The starting design was a nanobody modelled against an N-acetyltransferase from Streptomyces.

Target sequence: MDPHDESTVIGADGLLLRPWREQHLPAVLTAYEDPAMRRWLAVQVSGPDGAADWLEAQRTGWASGTRFAFAVTERGREDELLGNVVMKQLDLVNGQAEMGYWTTAPARGRGVASRALAALTDWAFTTFGEQGLLRLELLHQLDNVASCRVAEKCGYPLARVIPALPPDYPLDGHVHVREAPVAAAVVSPPADRRGEAAGTGGGRASGR

Starting nanobody: EVQLVESGGGLVQAGGSLRLSCVASGIDVEESILAWYRQPPGNERDWVATIEGEKIYYADSVKGRFTVSRDNAKNTLYLQMNSLEPEDTATYYCWDHYNHIWGQGTLVTVSS

Here is the predicted structure of the unmutated complex.
Amino acid sequence: MDPHDESTVIGADGLLLRPWREQHLPAVLTAYEDPAMRRWLAVQVSGPDGAADWLEAQRTGWASGTRFAFAVTERGREDELLGNVVMKQLDLVNGQAEMGYWTTAPARGRGVASRALAALTDWAFTTFGEQGLLRLELLHQLDNVASCRVAEKCGYPLARVIPALPPDYPLDGHVHVREAPVAAAVVSPPADRRGEAAGTGGGRASGR
Amino acid sequence: EVQLVESGGGLVQAGGSLRLSCVASGIDVEESILAWYRQPPGNERDWVATIEGEKIYYADSVKGRFTVSRDNAKNTLYLQMNSLEPEDTATYYCWDHYNHIWGQGTLVTVSS
């Protein structure tokens, strides 16, 4: 299994998850004009140059093996972007990664976030479980009730609350954690943190 | 193991200055999102300042009086506090956002 393979496709529950490509960029720009995206996401994307930089960041993450972002579409309707789902800050020394997602305004209220997150969760543990991935984290601002519901529905119970970090995170945050499946190989990670600290604040915004 | 150790607190008269240090181990301060918080006696912990790469952000109550900097060679984050007021009395904490780690804190007391 090669996580750098651009032909990677995750199919689940009527959705297809594919690596981001240039043809998606007009829909990305449209998505980032939505007020919910501005409210819940720390990163903003505007203009053709901003979209190109955004795509390059996704490609760089794939190449380095630390960030795996997927465009979400409905099976049979791949010309319509529904959202984004991402595993980021993959740290196999400490056995953890952070999950994020967003949905386009037209796609909200259709269960897309939960289905996409569940599919990526299964992919993450299947792809990296034997390499030491033990847990996935999803973070959201305290008042983002929709993200809280998505996390809990996908088997990410609340594990801790972290302090507000203005300006991007004006409220305390929830950290939801999903543990690797019980049948995984029994290799206990070190109790201490290893590897580079990655200094990104909270997760992507809401499950809407 | 990630650790953050604050120092430099003490008693100072209003109008005075102090510099706090936060020495990090197990992380690289240059690559991290780090922040200062403070907890006044009997109150909740309040955000003071954040450093992320070249971006530095301050709470309105300290803007213009407090300055964050870092020394990458010493792996240390600093908080320079000038024009101190009695309302600045608090235990000051360093925070590593990625690992969700607090230091043990250093007490600053500002007397009138």

Residues are numbered sequentially along each chain, without an antibody numbering scheme. All structures were computed, and each change's effect was judged from prediction rather than measurement.

The nanobody sat mainly along the target's proline-rich loop, Ile162 to Tyr169. Its framework residues Tyr37 and Trp102 lay against target Pro163 and Trp47 against Pro166, while Tyr37 also hydrogen-bonded to the backbone of target Ala164. CDR2 met the loop's far end. CDR3 touched the loop and reached neighbouring strands, where binder His100 hydrogen-bonded to target Arg160. This design was the first baseline, the best design so far, on which each mutant was built and against which it was judged.

## Ala35Glu and Tyr57Leu

Ala35 in CDR1 only grazed target Leu165, and Tyr57 in CDR2 rested on target Pro167. Together the swaps were predicted to be severely damaging, and no reliable pose emerged. Placing a carboxylate beside a leucine or removing a ring from a proline could each have been responsible.

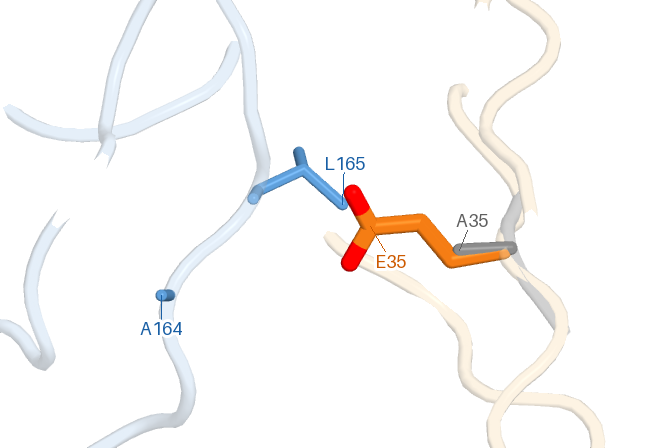
Ala35Glu is shown near target Ala164 and Leu165, with the mutant laid onto the earlier pose, the old side chain gray, the new one orange and target residues blue. Dashes in these pictures mark polar contacts in a single prediction; the discussion ignores those that don't recur across predictions.

## Ile33Met and Tyr57Phe

Ile33 in CDR1 brushed target Leu165, while Tyr57 covered target Pro167. This pair was predicted to be neutral. The pose shifted, Met33 reached the target's Leu165 and Tyr169, and Phe57 kept the proline contact. The tyrosine hydroxyl seemed dispensable, and the extra packing brought no net gain.

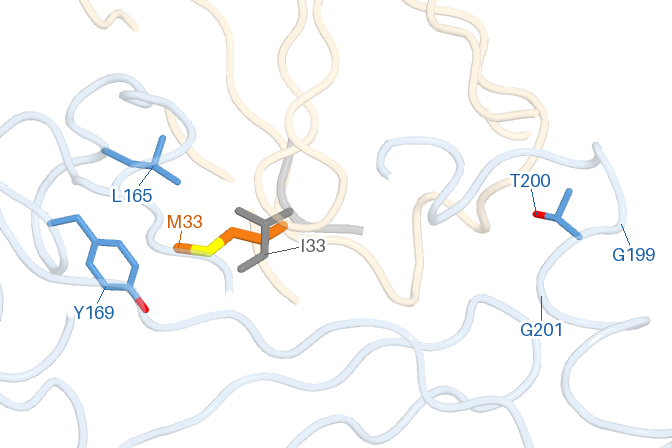
Ile33Met is shown with target Leu165 and Tyr169.

## His97Met

His97 in CDR3 lay against target Leu165. Replacing it was predicted to destabilize the complex greatly, leaving the pose uncertain. Methionine ordinarily suits a leucine neighbour, so histidine's flat shape or polar nitrogens may have mattered.

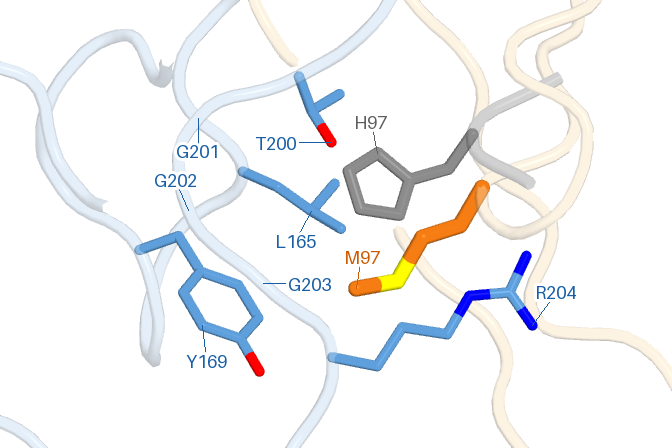
His97Met is shown with target Leu165 and Tyr169.

## Glu52Phe

Glu52 in CDR2 sat close to target Asp168, pairing two negative charges. The swap was predicted to be highly deleterious, and the nanobody could not be placed reliably. Removing the repulsion was not enough, perhaps because a bulky, nonpolar ring was a poor neighbour for aspartate.

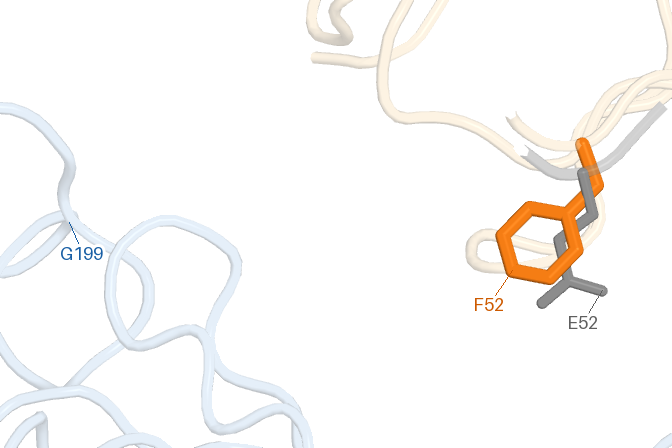
Glu52Phe is shown with target Gly199.

## Trp95Leu

Trp95 in CDR3 pressed against the target's Ile162 and Pro163. Leucine here was predicted to be very harmful and yielded no dependable pose. Though hydrophobic, it was probably too small to cover both residues as the indole ring had.

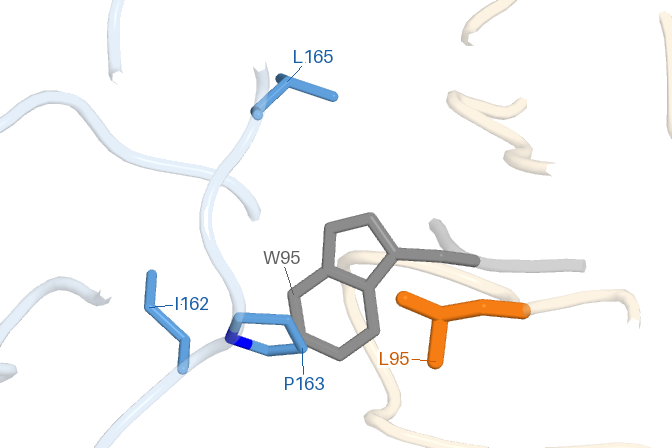
Trp95Leu is shown with target Ile162, Pro163 and Leu165.

## Trp95Met

This mutant put a flexible chain in place of the tryptophan on target Ile162 and Pro163. It was predicted to be severely damaging, with the binding geometry unresolved. Flexibility apparently could not substitute for a broad, rigid face.

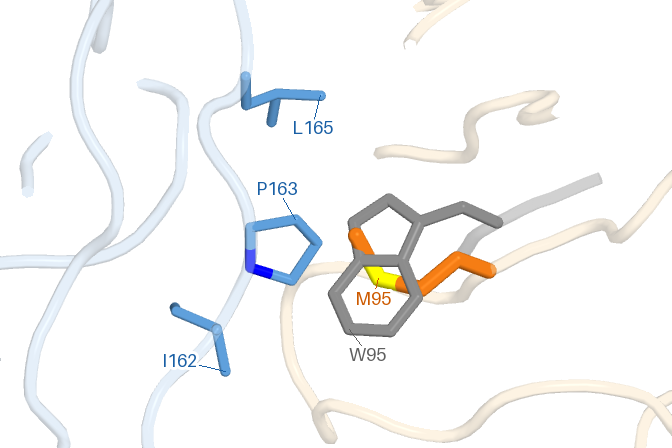
Trp95Met is shown beside target Ile162, Pro163 and Leu165.

## Tyr98Trp

Tyr98 in CDR3 leaned on Gln89, in another target loop. The larger ring was predicted to be tolerated, without improving on the baseline. In a shifted pose, Trp98 touched both Gln89 and Gln96 of the target, suggesting that more bulk against these polar residues was worth little by itself.

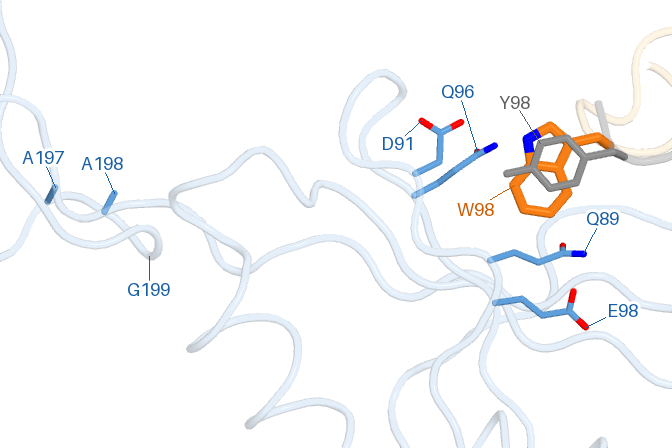
Tyr98Trp is shown with target Gln89, Asp91 and Gln96.

## Tyr57Leu and Tyr98Met

These tyrosines contacted target Pro167 and Gln89, respectively. Exchanging both was predicted to destabilize the complex sharply, and no convincing pose remained. Tyr57Leu had now appeared in two heavily penalized mutants, making it the likelier cause, although it was never tested alone.

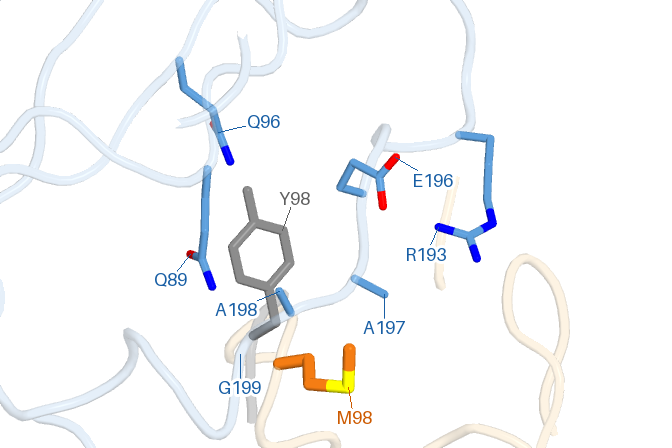
Tyr98Met is shown with target Gln89 and Gln96.

## Glu31Tyr

Glu31 in CDR1 had no consistent contact with the target. Tyrosine was predicted to be harmless but offered no advantage. The pose moved, yet Tyr31 found no lasting partner either, so the position probably lay outside the interface.

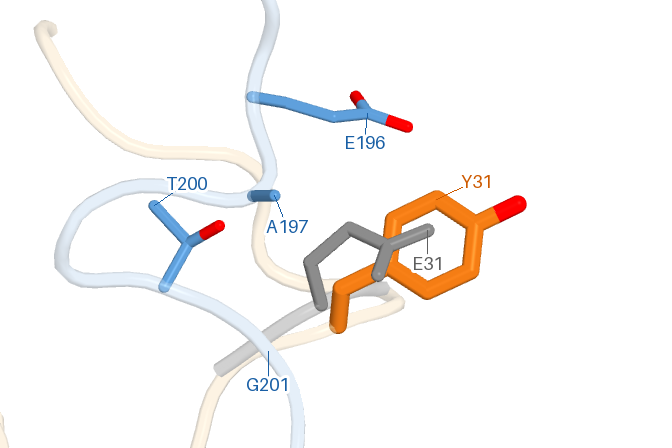
Glu31Tyr is shown with target Glu196, Ala197 and Thr200.

## Trp95Ile

A branched side chain replaced the indole that covered target Ile162 and Pro163. The swap was predicted to be strongly deleterious and gave no trustworthy pose. Taken with leucine and methionine, this suggested that the site needed tryptophan's size or aromatic surface as well as its hydrophobicity.

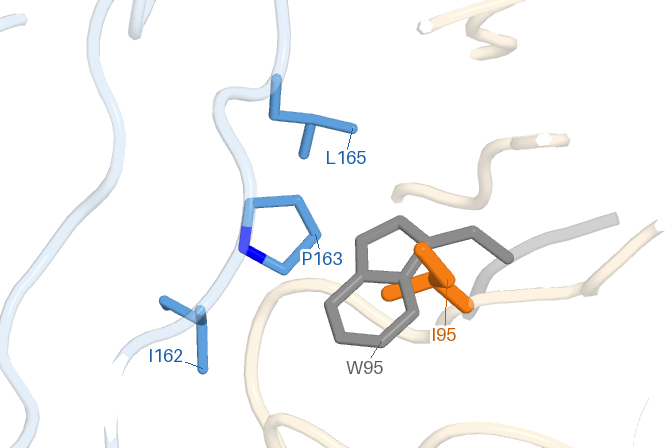
Trp95Ile is shown next to target Ile162, Pro163 and Leu165.

## Ile27Leu and Ile33Thr

In CDR1, Ile27 made no persistent target contact and Ile33 skimmed target Leu165. The combination was predicted to be neutral. Leu27 stayed clear of the target and Thr33 kept the light touch, so neither position appeared to contribute much.

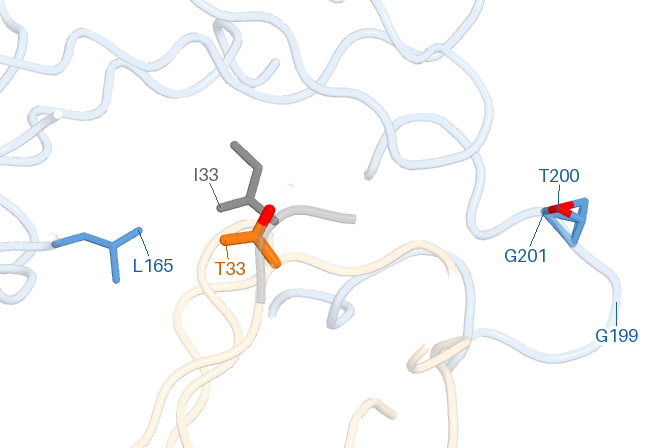
Ile33Thr is shown with target Leu165 and Gly199 to Gly201.

## Thr50Leu and Tyr57Gln

In CDR2, Thr50 sat against target Leu165 and Tyr57 against target Pro167. These swaps were predicted to be very harmful, and the pose became indeterminate. Leucine may have crowded the loop, or glutamine may have lacked the flat face that proline favors. The two effects could not be separated.

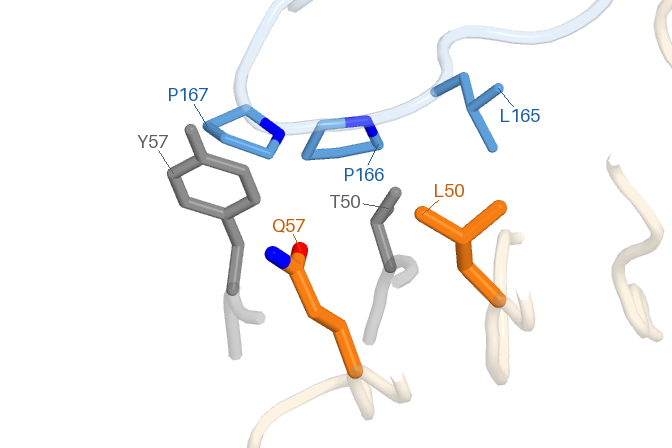
Thr50Leu and Tyr57Gln are shown with target Leu165, Pro166 and Pro167.

## Ile33Val and Glu52Lys

Ile33 had only marginal contact with target Leu165, and Glu52 faced the like charge of target Asp168. The mutant was predicted to be beneficial and became the new baseline, carrying both swaps forward. The pose shifted and Lys52 formed a salt bridge with Asp168, while Val33 still just grazed Leu165. Turning repulsion into attraction was the plausible explanation, though neither swap was isolated.

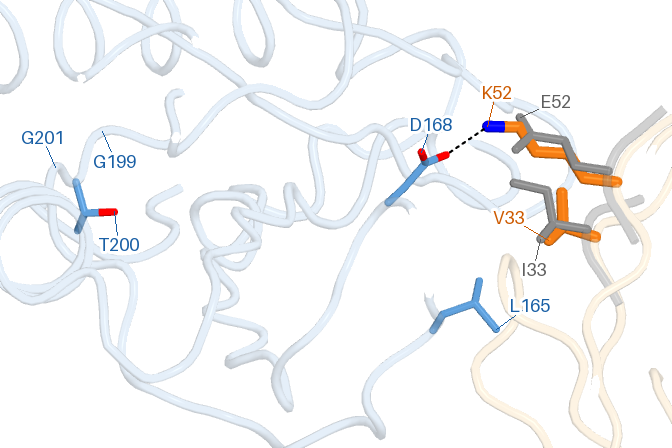
Glu52Lys and Ile33Val are shown with target Leu165 and Asp168.

## Tyr98Ile

In the new baseline, Tyr98 only brushed target Gln89. Isoleucine was predicted to be tolerated, with no gain, and the baseline stayed. Ile98 made no regular target contact, implying that the tyrosine had been adding little.

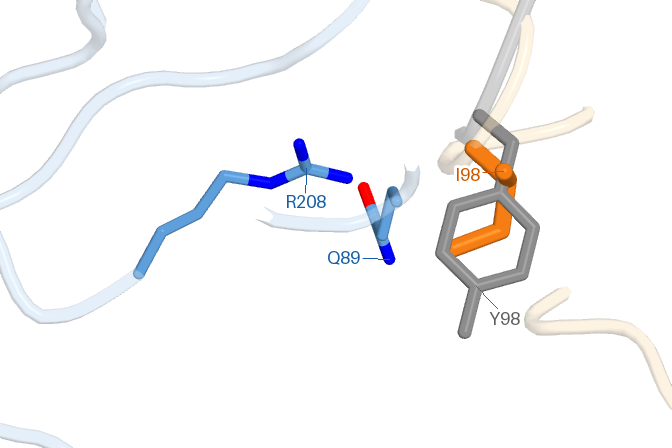
Tyr98Ile is shown with target Gln89 and Arg208.

## Tyr98Arg

Arginine replaced the same tyrosine, with its faint contact to target Gln89. This swap was predicted to be highly advantageous and was carried into the baseline. The pose shifted, and Arg98 hydrogen-bonded to both the backbone and side chain of target Gln89 while lying against Gln89 and Gln96. Binder Asn99 gained a hydrogen bond to target Gln96, and binder His100 traded its hydrogen bond with target Arg160 for one with target Glu137. Arginine's reach and multiple donors probably suited this polar patch in a way that tyrosine, tryptophan and isoleucine had not.

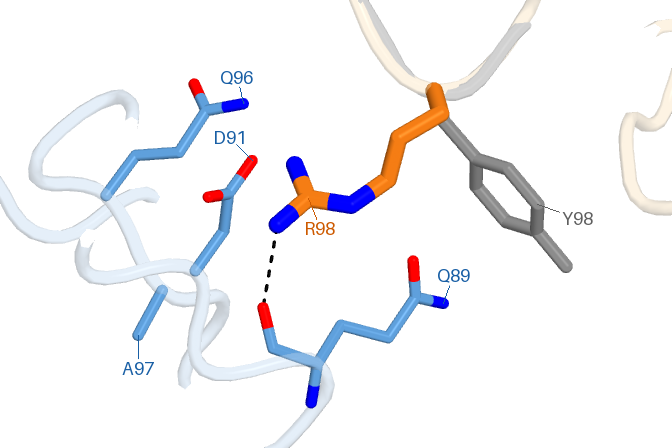
Tyr98Arg is shown with target Gln89, Asp91, Gln96 and Ala97, with the old binder laid onto the new pose.

## Ile101Leu

Ile101 in CDR3 lacked any sustained target contact. Its isomer was predicted to be neutral and was not kept. Leu101 also stayed off the target, which likely explained the unchanged result.

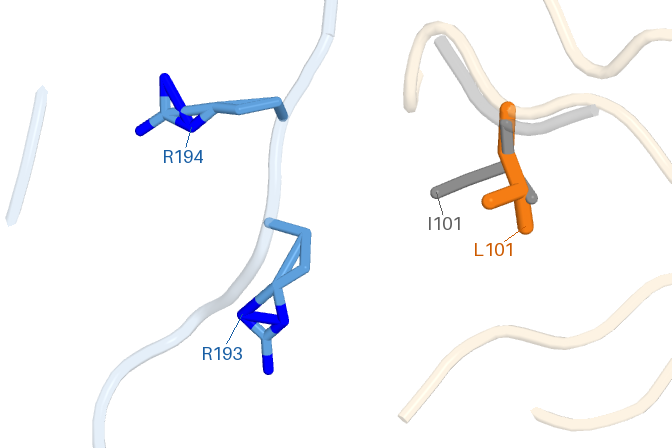
Ile101Leu is shown with target Arg193 and Arg194.

## The final design and what the target wants

The best design combined Ile33Val, Glu52Lys and Tyr98Arg. It was predicted to be a large improvement on the start, with moderate confidence in the modelled interface.

Final nanobody: EVQLVESGGGLVQAGGSLRLSCVASGIDVEESVLAWYRQPPGNERDWVATIKGEKIYYADSVKGRFTVSRDNAKNTLYLQMNSLEPEDTATYYCWDHRNHIWGQGTLVTVSS

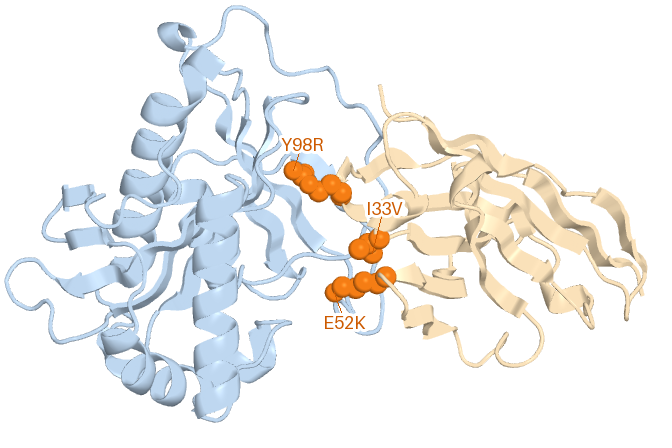
The whole final complex is shown with the target pale blue, the binder pale orange and the side chains that differ from the start as orange spheres.

The predictions favored rings along the target's proline-rich loop: binder Trp95 on Ile162 and Pro163, His97 on Leu165 and Tyr169, and tyrosine or phenylalanine at position 57 on Pro167. Binder Tyr37, Trp47, His100 and Trp102 also lined this loop but were never varied. Binder Thr50 ended up touching target Leu165 and hydrogen-bonding to the backbone of target Pro166.

Around that core, the predictions favored complementary polar groups: lysine at binder position 52 opposite target Asp168, and arginine at 98 against target Gln89 and Gln96, supported by hydrogen bonds from binder Asn99 and His100. Binder positions 27, 31, 33 and 101 appeared permissive.

The predictions argued against aliphatic replacements for Trp95, methionine at 97 and phenylalanine at 52. Losing the ring at 57 also looked risky, as did glutamate at 35 and leucine at 50, although these were only seen in paired swaps.